Nanobody mutants modelled against cytochrome b-c1 complex subunit 7

A methionine on a target helix, surrounded by aliphatic and aromatic nanobody side chains, marked the site studied on cytochrome b-c1 complex subunit 7 from Multicrustacea. All structures and outcomes were predicted rather than measured, and may not reflect real binding.

Target sequence: MNSSLKLVTSSAFKQSVRGFKVPDSVRRWAFGVSGFNQYGLYRNDLMQETPEVVEALRRLPMPLQDERTFRIQRAMQLSLQKSILPKSEWVSFEENEEKGHYLDALLAEVKKEMEEKNSWAKKI

Starting nanobody: EVQVVESGGGLVQPGGSLRLSCAASGFTLSSLRTLIGWYRQAPGNQHERVAIITSGGDTKYPDSVKGRFTISRDNAKNTGYLQMNSLKSEDTAVYYCATFRVHGPLGLSIYWGQGTQVTVSS

In silico complex, binder last:
């Protein structure tokens, strides 16, 4: 009916359990099949906008917010055109590891603050 | 099913106005802070972005439409809008509303409709 693009991103990047790490080859494979990198997206562009994520995005420095907006609107245009970026412009695994987790520290900070507020709210 | 439907296109004379609508079903535009974009395609051309509104509420327009087009939304009607004023013949195109939505840990979805035709001609 309507034309649309749906990407199903894997959470195969989940951290190890009790000191074991997911092998680098598995992480690279999961990245390669996810598809978001062909649209020029970073991993953190794919965060569901929970209250914690919304607050973390608000704290993000404006240049990074602008870059995120550019990546997202470019992905929307590519999707409408039923195309992807030229391969030379795809986000590499290394680039995603370096820059694609740009929200993690802010999000951890926001989550810690909200957990502290919830703990206080339970005390009457 | 999640759907996006554009409407409000038509034939209008140069200098005229139209308001396009972007009706969403299966999700709420305002409560999820979905990024919304309007795009257009004239015959023989690539798609061109004409407006976006970010999840933080900021808007962006290319120079070709700045000052003439305004993106907005109506929370009560679950509908986005593109107000187009001072229309010119070069604005003739099919207009698409696209939404960027992330849902759950497994999904990114970009939705758009069939488009609505805008024709600016005498």
């Amino acid at each position: 009916m309507n034309s649309s693009l749906k990407l199903v991103t894997s959470s195969a990047f989940k951290q190890s359990v009790r000191g074991f790490k997911v092998p680098d080859s598995v992480r690279r494979w999961a990245f390669g099949v996810s598809g978001f990198n062909q649209y020029g997206l970073y991993r953190n562009d794919l965060m569901q906008e929970t209250p914690e994520v919304v607050e973390a995005l608000r704290r993000l420095p404006m240049p990074l917010q602008d870059e995120r907006t550019f990546r997202i609107q470019r992905a929307m245009q590519l999707s409408l055109q039923k195309s992807i970026l030229p391969k030379s412009e795809w986000v590499s695994f290394e680039e995603n590891e370096e820059k694609g987790h740009y929200l993690d520290a802010l999000l951890a900070e926001v989550k810690k603050e909200m957990e502290e507020k919830n703990s206080w709210a339970k005390k009457i | 099913e999640v759907q996006v439907v554009e409407s409000g296109g038509g034939l209008v004379q140069p200098g005229g106005s139209l308001r396009l609508s972007c009706a969403a079903s299966g999700f709420t535009l305002s409560s999820l802070r979905t990024l919304i974009g309007w795009y257009r395609q004239a015959p023989g051309n690539q798609h061109e972005r004409v407006a976006i509104i970010t999840s933080g509420g900021d808007t962006k327009y290319p120079d070709s439409v700045k000052g003439r087009f305004t993106i907005s939304r109506d929370n009560a009607k679950n509908t986005g809008y593109l107000q187009m004023n001072s229309l010119k013949s070069e604005d003739t195109a099919v207009y698409y509303c696209a939404t960027f939505r992330v849902h759950g840990p497994l999904g990114l979805s970009i939705y758009w409709g069939q488009g609505t035709q805008v024709t600016v001609s005498s």

Numbering is sequential along each chain and follows no antibody scheme. Initially, the nanobody's framework and CDR loops covered the target helix bearing Ile72, Met76 and Leu80, while CDR3 also paired with the backbone of the target's N-terminal strand. Each mutant was made from the running best and compared with it.

The predicted affinity of Gly104→Glu/Ser109→Ile trailed that of the starting design. In CDR3, the Gly104 backbone had hydrogen-bonded to target Gln48, while Ser109 had only grazed target Leu5 and Lys6. The mutant could not be placed reliably. Glutamate may have restricted a conformation open to glycine, but the two mutations were not separated.

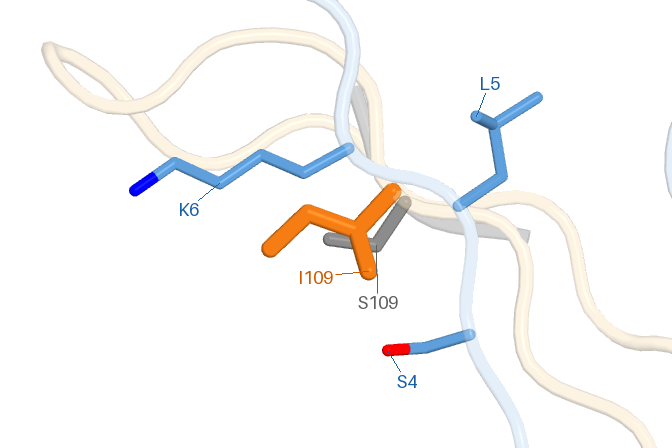
Ser109→Ile near target Ser4, Leu5 and Lys6, with the old side chain gray, the new one orange and target residues blue. Dashes in these pictures mark polar contacts in a single prediction; the discussion ignores those that don't recur across predictions.

Lys60→Asn was predicted to bind worse. In CDR2, Lys60 had formed a salt bridge with target Asp66 and rested against Thr69. No dependable complex emerged, probably because the shorter, neutral asparagine could not replace the charge pair.

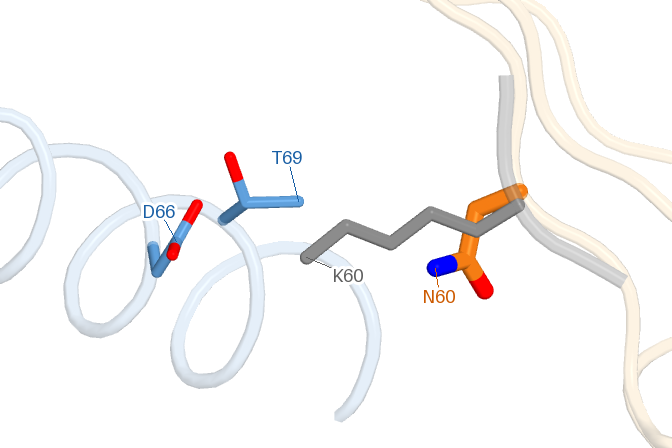
Lys60→Asn, overlaid on the earlier pose, with target Asp66 and Thr69.

Modelled binding deteriorated sharply after Leu35→Met/Ile110→Asp. Leu35 in CDR1 had contacted target Ile72 and Met76. Ile110 in CDR3 had paired with the backbone of target Leu5, its side chain lying among Leu5, Ala75, Met76 and Ser79. Burying a carboxylate there would plausibly be costly, although the mutant's placement was uncertain and either mutation could have contributed.

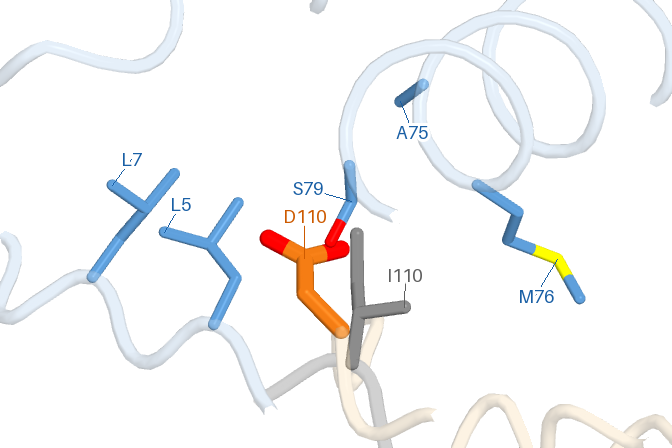
Ile110→Asp, overlaid on the earlier pose, with target Leu5, Ala75, Met76 and Ser79.

For Ala98→Lys/Leu108→Val/Ile110→Val, computed binding strength shrank greatly. Ala98 had lain at the edge of target Met76, and Leu108 had paired with target Leu7 and touched Leu46. With no reliable structure, crowding by lysine could not be distinguished from the loss of hydrophobic bulk at the other two CDR3 positions.

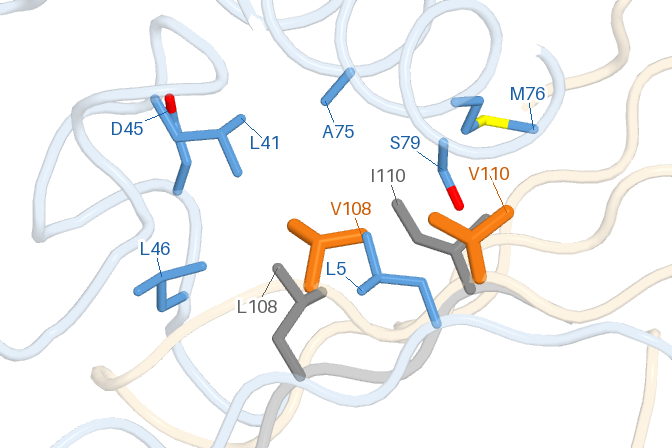
Leu108→Val/Ile110→Val, overlaid on the earlier pose, with target Leu5, Leu41, Leu46 and Met76.

In the model, Leu35→Met/Ser109→Tyr made the nanobody far stickier toward the target, and this became the running best. Met35 kept the contacts with target Ile72 and Met76 and also reached Thr69, while Tyr109 lay against target Lys6. Nanobody Ala98 and Phe100 gained contacts with target Met76 and Leu41, respectively. Flexible methionine may have fitted the helix better, but this mutant alone could not apportion the credit.

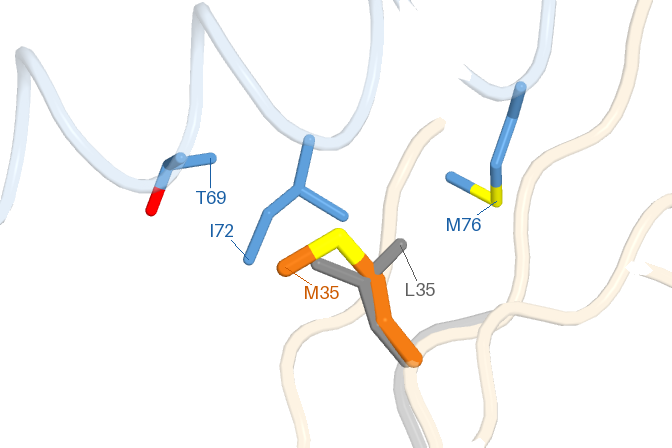
Leu35→Met with target Thr69, Ile72 and Met76.

The expected affinity of Lys60→Trp/Val102→Gln fell far below that of the running best. Tryptophan removed the charge that had paired with target Asp66, and glutamine put a longer, polar group where CDR3 had met the target loop of Leu46, Met47 and Gln48. Either could explain why no convincing complex formed.

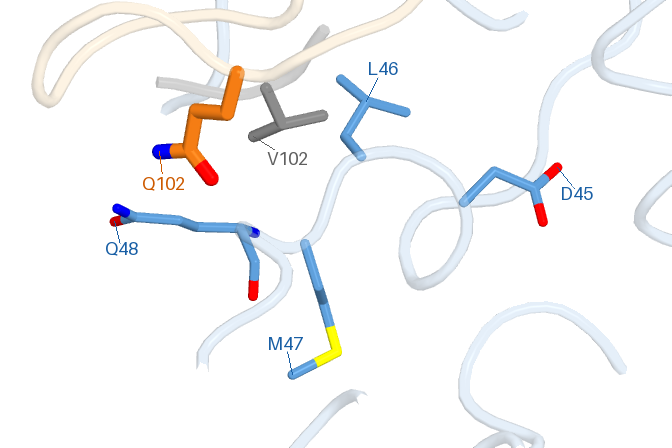
Val102→Gln with target Asp45, Leu46, Met47 and Gln48.

For Leu32→Ser/Val102→Leu/His103→Asp, the prediction was much weaker binding. Leu32 and His103 had only brushed target Glu49 and Gln48, respectively, whereas Val102 had sat directly against the target loop. Extra bulk at position 102 was therefore a suspect, but the binding mode was unresolved and the other mutations could not be excluded.

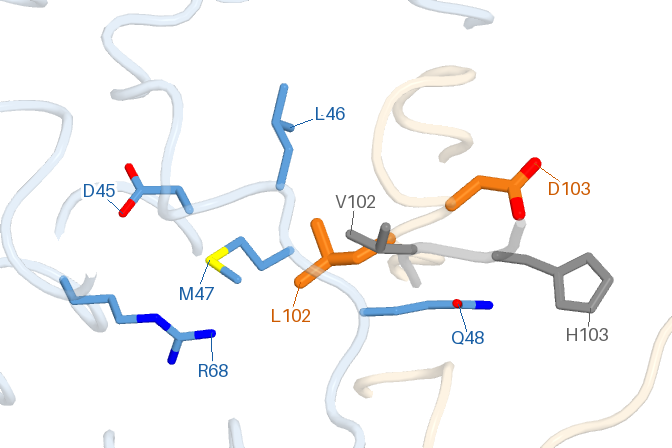
Val102→Leu/His103→Asp with target Asp45, Leu46, Met47, Gln48 and Arg68.

Predicted binding improved after Gly107→Lys, which was carried forward. The CDR3 glycine had scarcely reached target Leu7, whereas lysine lay against target Val8. No new salt bridge appeared, suggesting that the hydrocarbon part of lysine helped by extending contact along the strand.

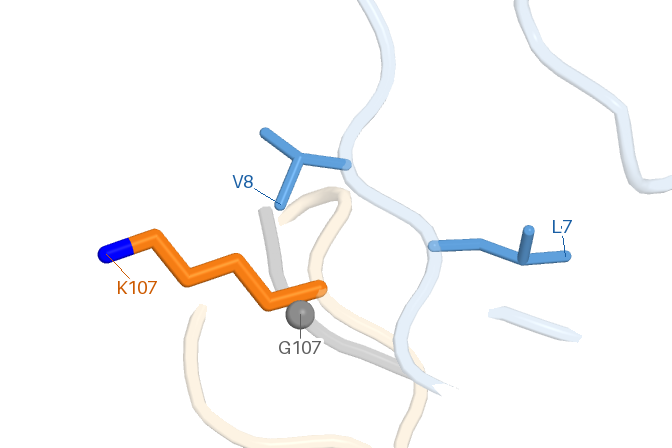
Gly107→Lys with target Leu7 and Val8.

For Leu108→Phe/Tyr109→Val, modelled binding strength declined. Phe108 reached target Val8, Phe36, Tyr39, Leu41 and Leu46 but lost the backbone pairing with Leu7, and Val109 touched target Leu7 instead of Lys6. Backbone hydrogen bonds from nanobody Gly104 and Leu106 to target Gln48 and Thr9 also disappeared. Wider hydrophobic contact apparently did not compensate for the disturbed pairing.

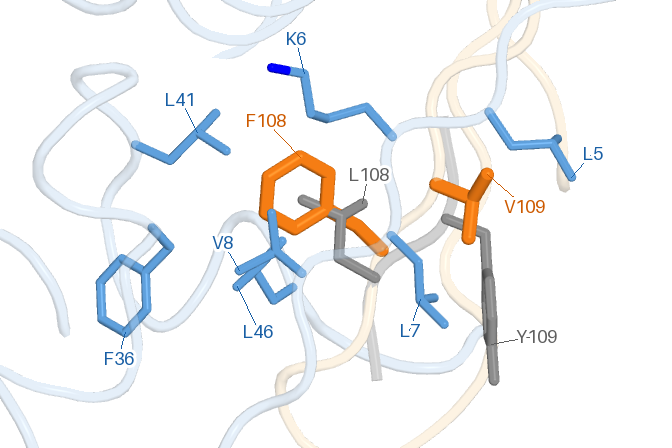
Leu108→Phe/Tyr109→Val with target Lys6, Leu7, Val8, Phe36, Leu41 and Leu46.

Tyr109→Ser left the nanobody about as sticky in the model, and the running best kept its tyrosine. Serine made only glancing contact with target Leu5 and Lys6, and the bond from nanobody Gly104 to target Gln48 was lost. That this reversion mattered so little pointed to Met35 as the main source of the earlier joint gain.

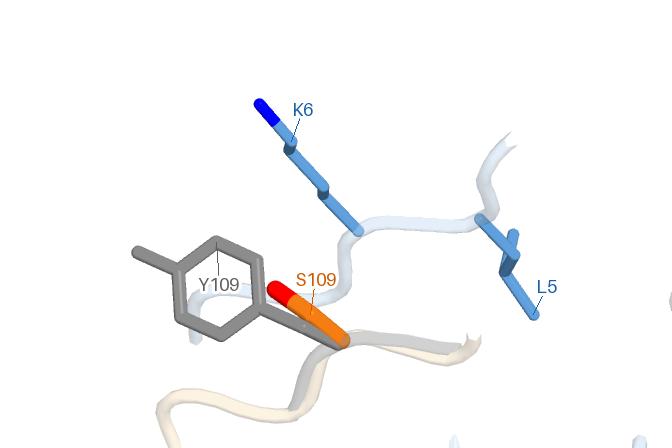
Tyr109→Ser with target Leu5 and Lys6.

The computed affinity of Ser31→Phe/Arg33→Ser/Thr34→Val exceeded that of the running best, and all three CDR1 mutations were kept. Position 31 made no stable contact before or after, Ser33 gave up arginine's marginal contacts with target Glu49 and Val54, and Val34 newly met Glu49. Nanobody Met35 also took over contact with target Gln73 from Ile52. The loop may have settled more favorably, though no single mutation could be credited.

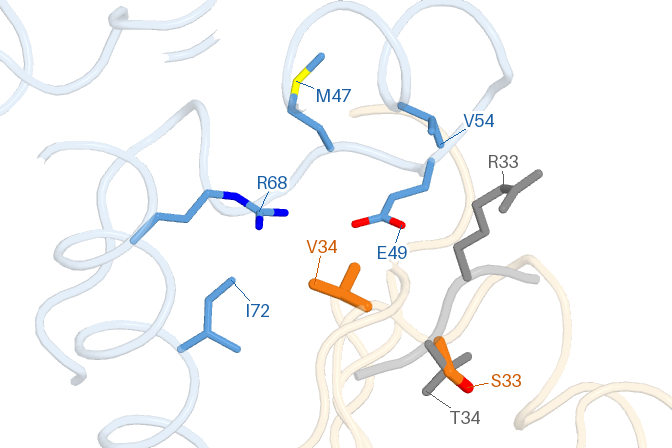
Arg33→Ser/Thr34→Val with target Met47, Glu49, Val54, Arg68 and Ile72.

Ile110→Asp alone was predicted to bind far worse. Isoleucine had bridged target Leu5 on the strand and Met76 and Ser79 on the helix, and the mutant had no well-defined placement. Aspartate was thus damaging by itself, consistent with a largely nonpolar pocket unable to offset its loss of hydration.

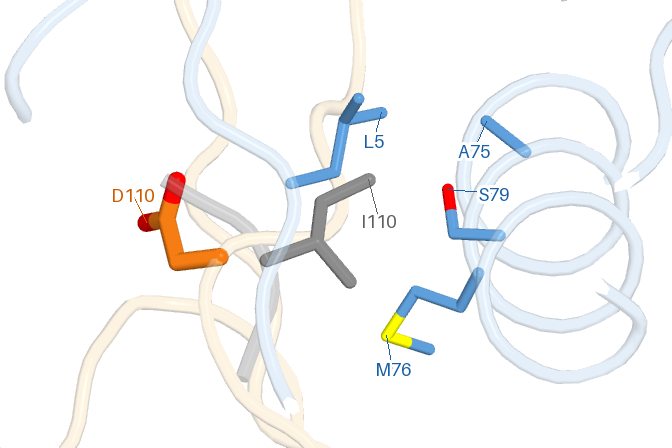
Ile110→Asp, overlaid on the earlier pose, with target Leu5, Ala75, Met76 and Ser79.

Modelled binding deteriorated severely after Ile110→Phe. The ring still touched target Met76 and Ser79 and reached target Tyr39 and Ala75, but both the packing and the backbone pairing with Leu5 were lost. Nanobody Leu106 and Lys107 also released target Thr9 and Val8. Hydrophobicity seemed insufficient, the larger ring perhaps displacing the strand.

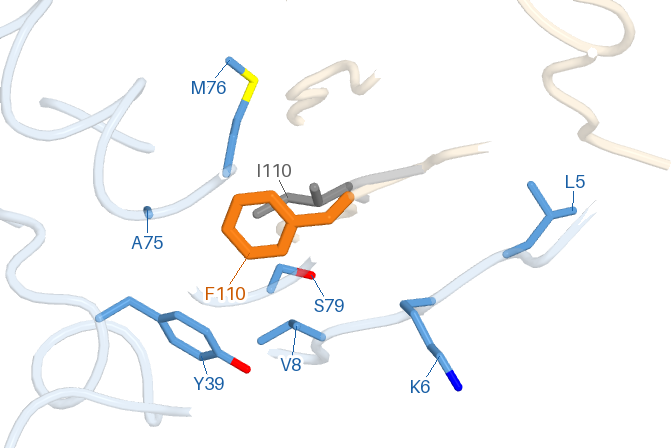
Ile110→Phe with target Leu5, Val8, Tyr39, Ala75, Met76 and Ser79.

For Ile52→Leu/Ile110→Val, expected binding strength dropped steeply. Position 52 in CDR2 shifted from target Thr69 to Gln73, while Val110 kept all of isoleucine's partners. Nanobody Lys107 and Trp112 lost contact with target Val8 and Ser4. These modest changes did not explain so large a loss or show which mutation caused it.

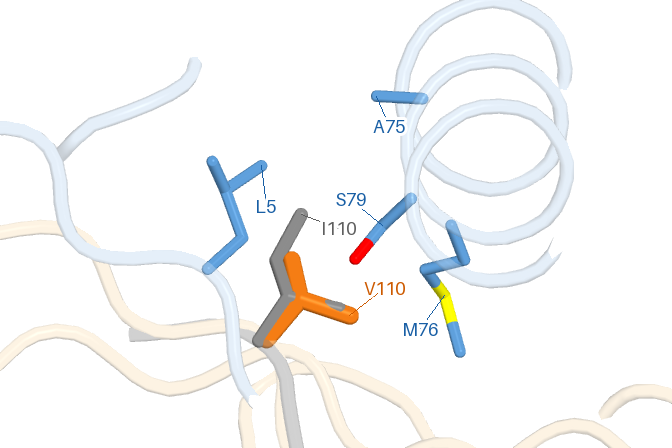
Ile110→Val with target Leu5, Ala75, Met76 and Ser79.

Val102→Leu alone rendered the nanobody far less sticky in the prediction. Leucine still met target Leu46, Met47 and Gln48, but nanobody Leu106 and Trp112 lost their backbone bonds to target Thr9 and Ser3, and Lys107 left target Val8. The longer side chain may have shifted CDR3, in line with the poor results of both earlier mutants that enlarged this position.

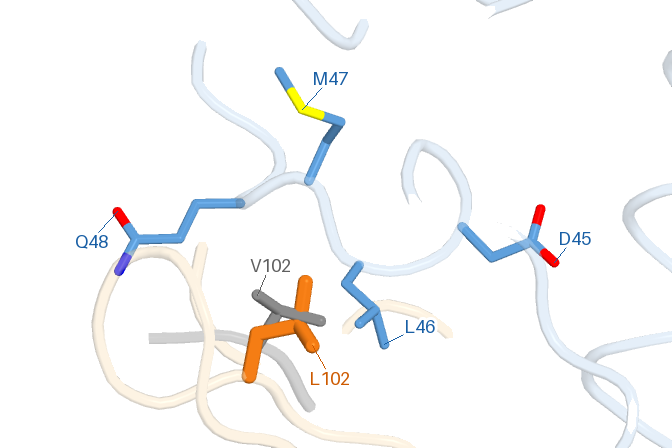
Val102→Leu with target Asp45, Leu46, Met47 and Gln48.

The predicted affinity of Phe100→Ala lagged far behind that of the running best. The CDR3 ring had spanned target Leu41, Ile72 and Met76, whereas alanine reached only Met76, probably leaving a hydrophobic cavity. Nanobody Trp112 gained contact with target Leu5, but Leu106 and Leu108 lost their packing against target Thr9 and Leu7.

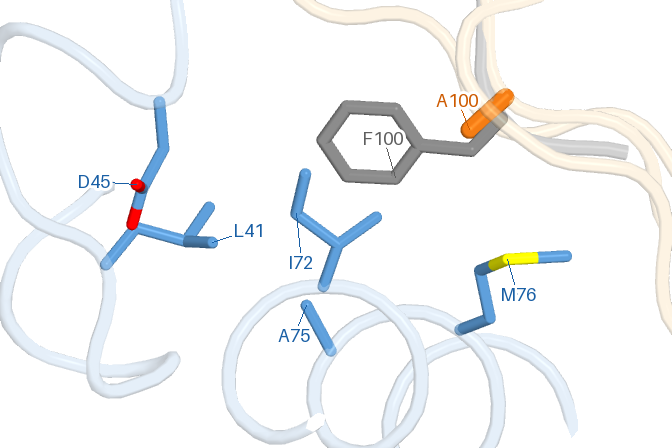
Phe100→Ala with target Leu41, Ile72 and Met76.

The best design overall carried Ser31→Phe/Arg33→Ser/Thr34→Val/Leu35→Met/Gly107→Lys/Ser109→Tyr. It had a confidently modelled interface and was predicted to bind far better than the start.

Final nanobody: EVQVVESGGGLVQPGGSLRLSCAASGFTLSFLSVMIGWYRQAPGNQHERVAIITSGGDTKYPDSVKGRFTISRDNAKNTGYLQMNSLKSEDTAVYYCATFRVHGPLKLYIYWGQGTQVTVSS

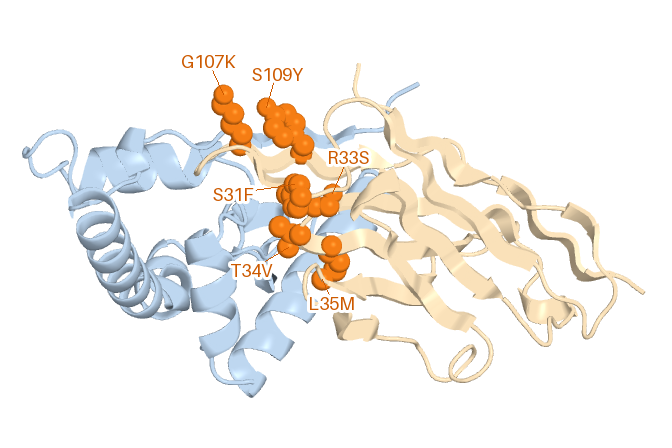
The final complex, with the target pale blue, the nanobody pale orange and side chains differing from the start as orange spheres.

The predictions favored a binder that covered the target helix around Met76 while pairing with the N-terminal strand. On the nanobody, this meant flexible Met35 and aromatic Phe100 against the helix, Ile110 between helix and strand, compact Val102 against the target loop, and positively charged Lys60 opposite target Asp66. Nanobody Leu106, Leu108, Ile110 and Trp112 supplied the backbone pairing, and framework Tyr39, His47 and Arg49, never varied, hydrogen-bonded to the helix. Lys107 and the combined Phe31, Ser33 and Val34 helped, while position 109 accepted either tyrosine or serine. The predictions disfavored aspartate or an aromatic ring at 110, longer side chains at 102, loss of the ring at 100 or the charge at 60, and added bulk that came at the expense of strand pairing.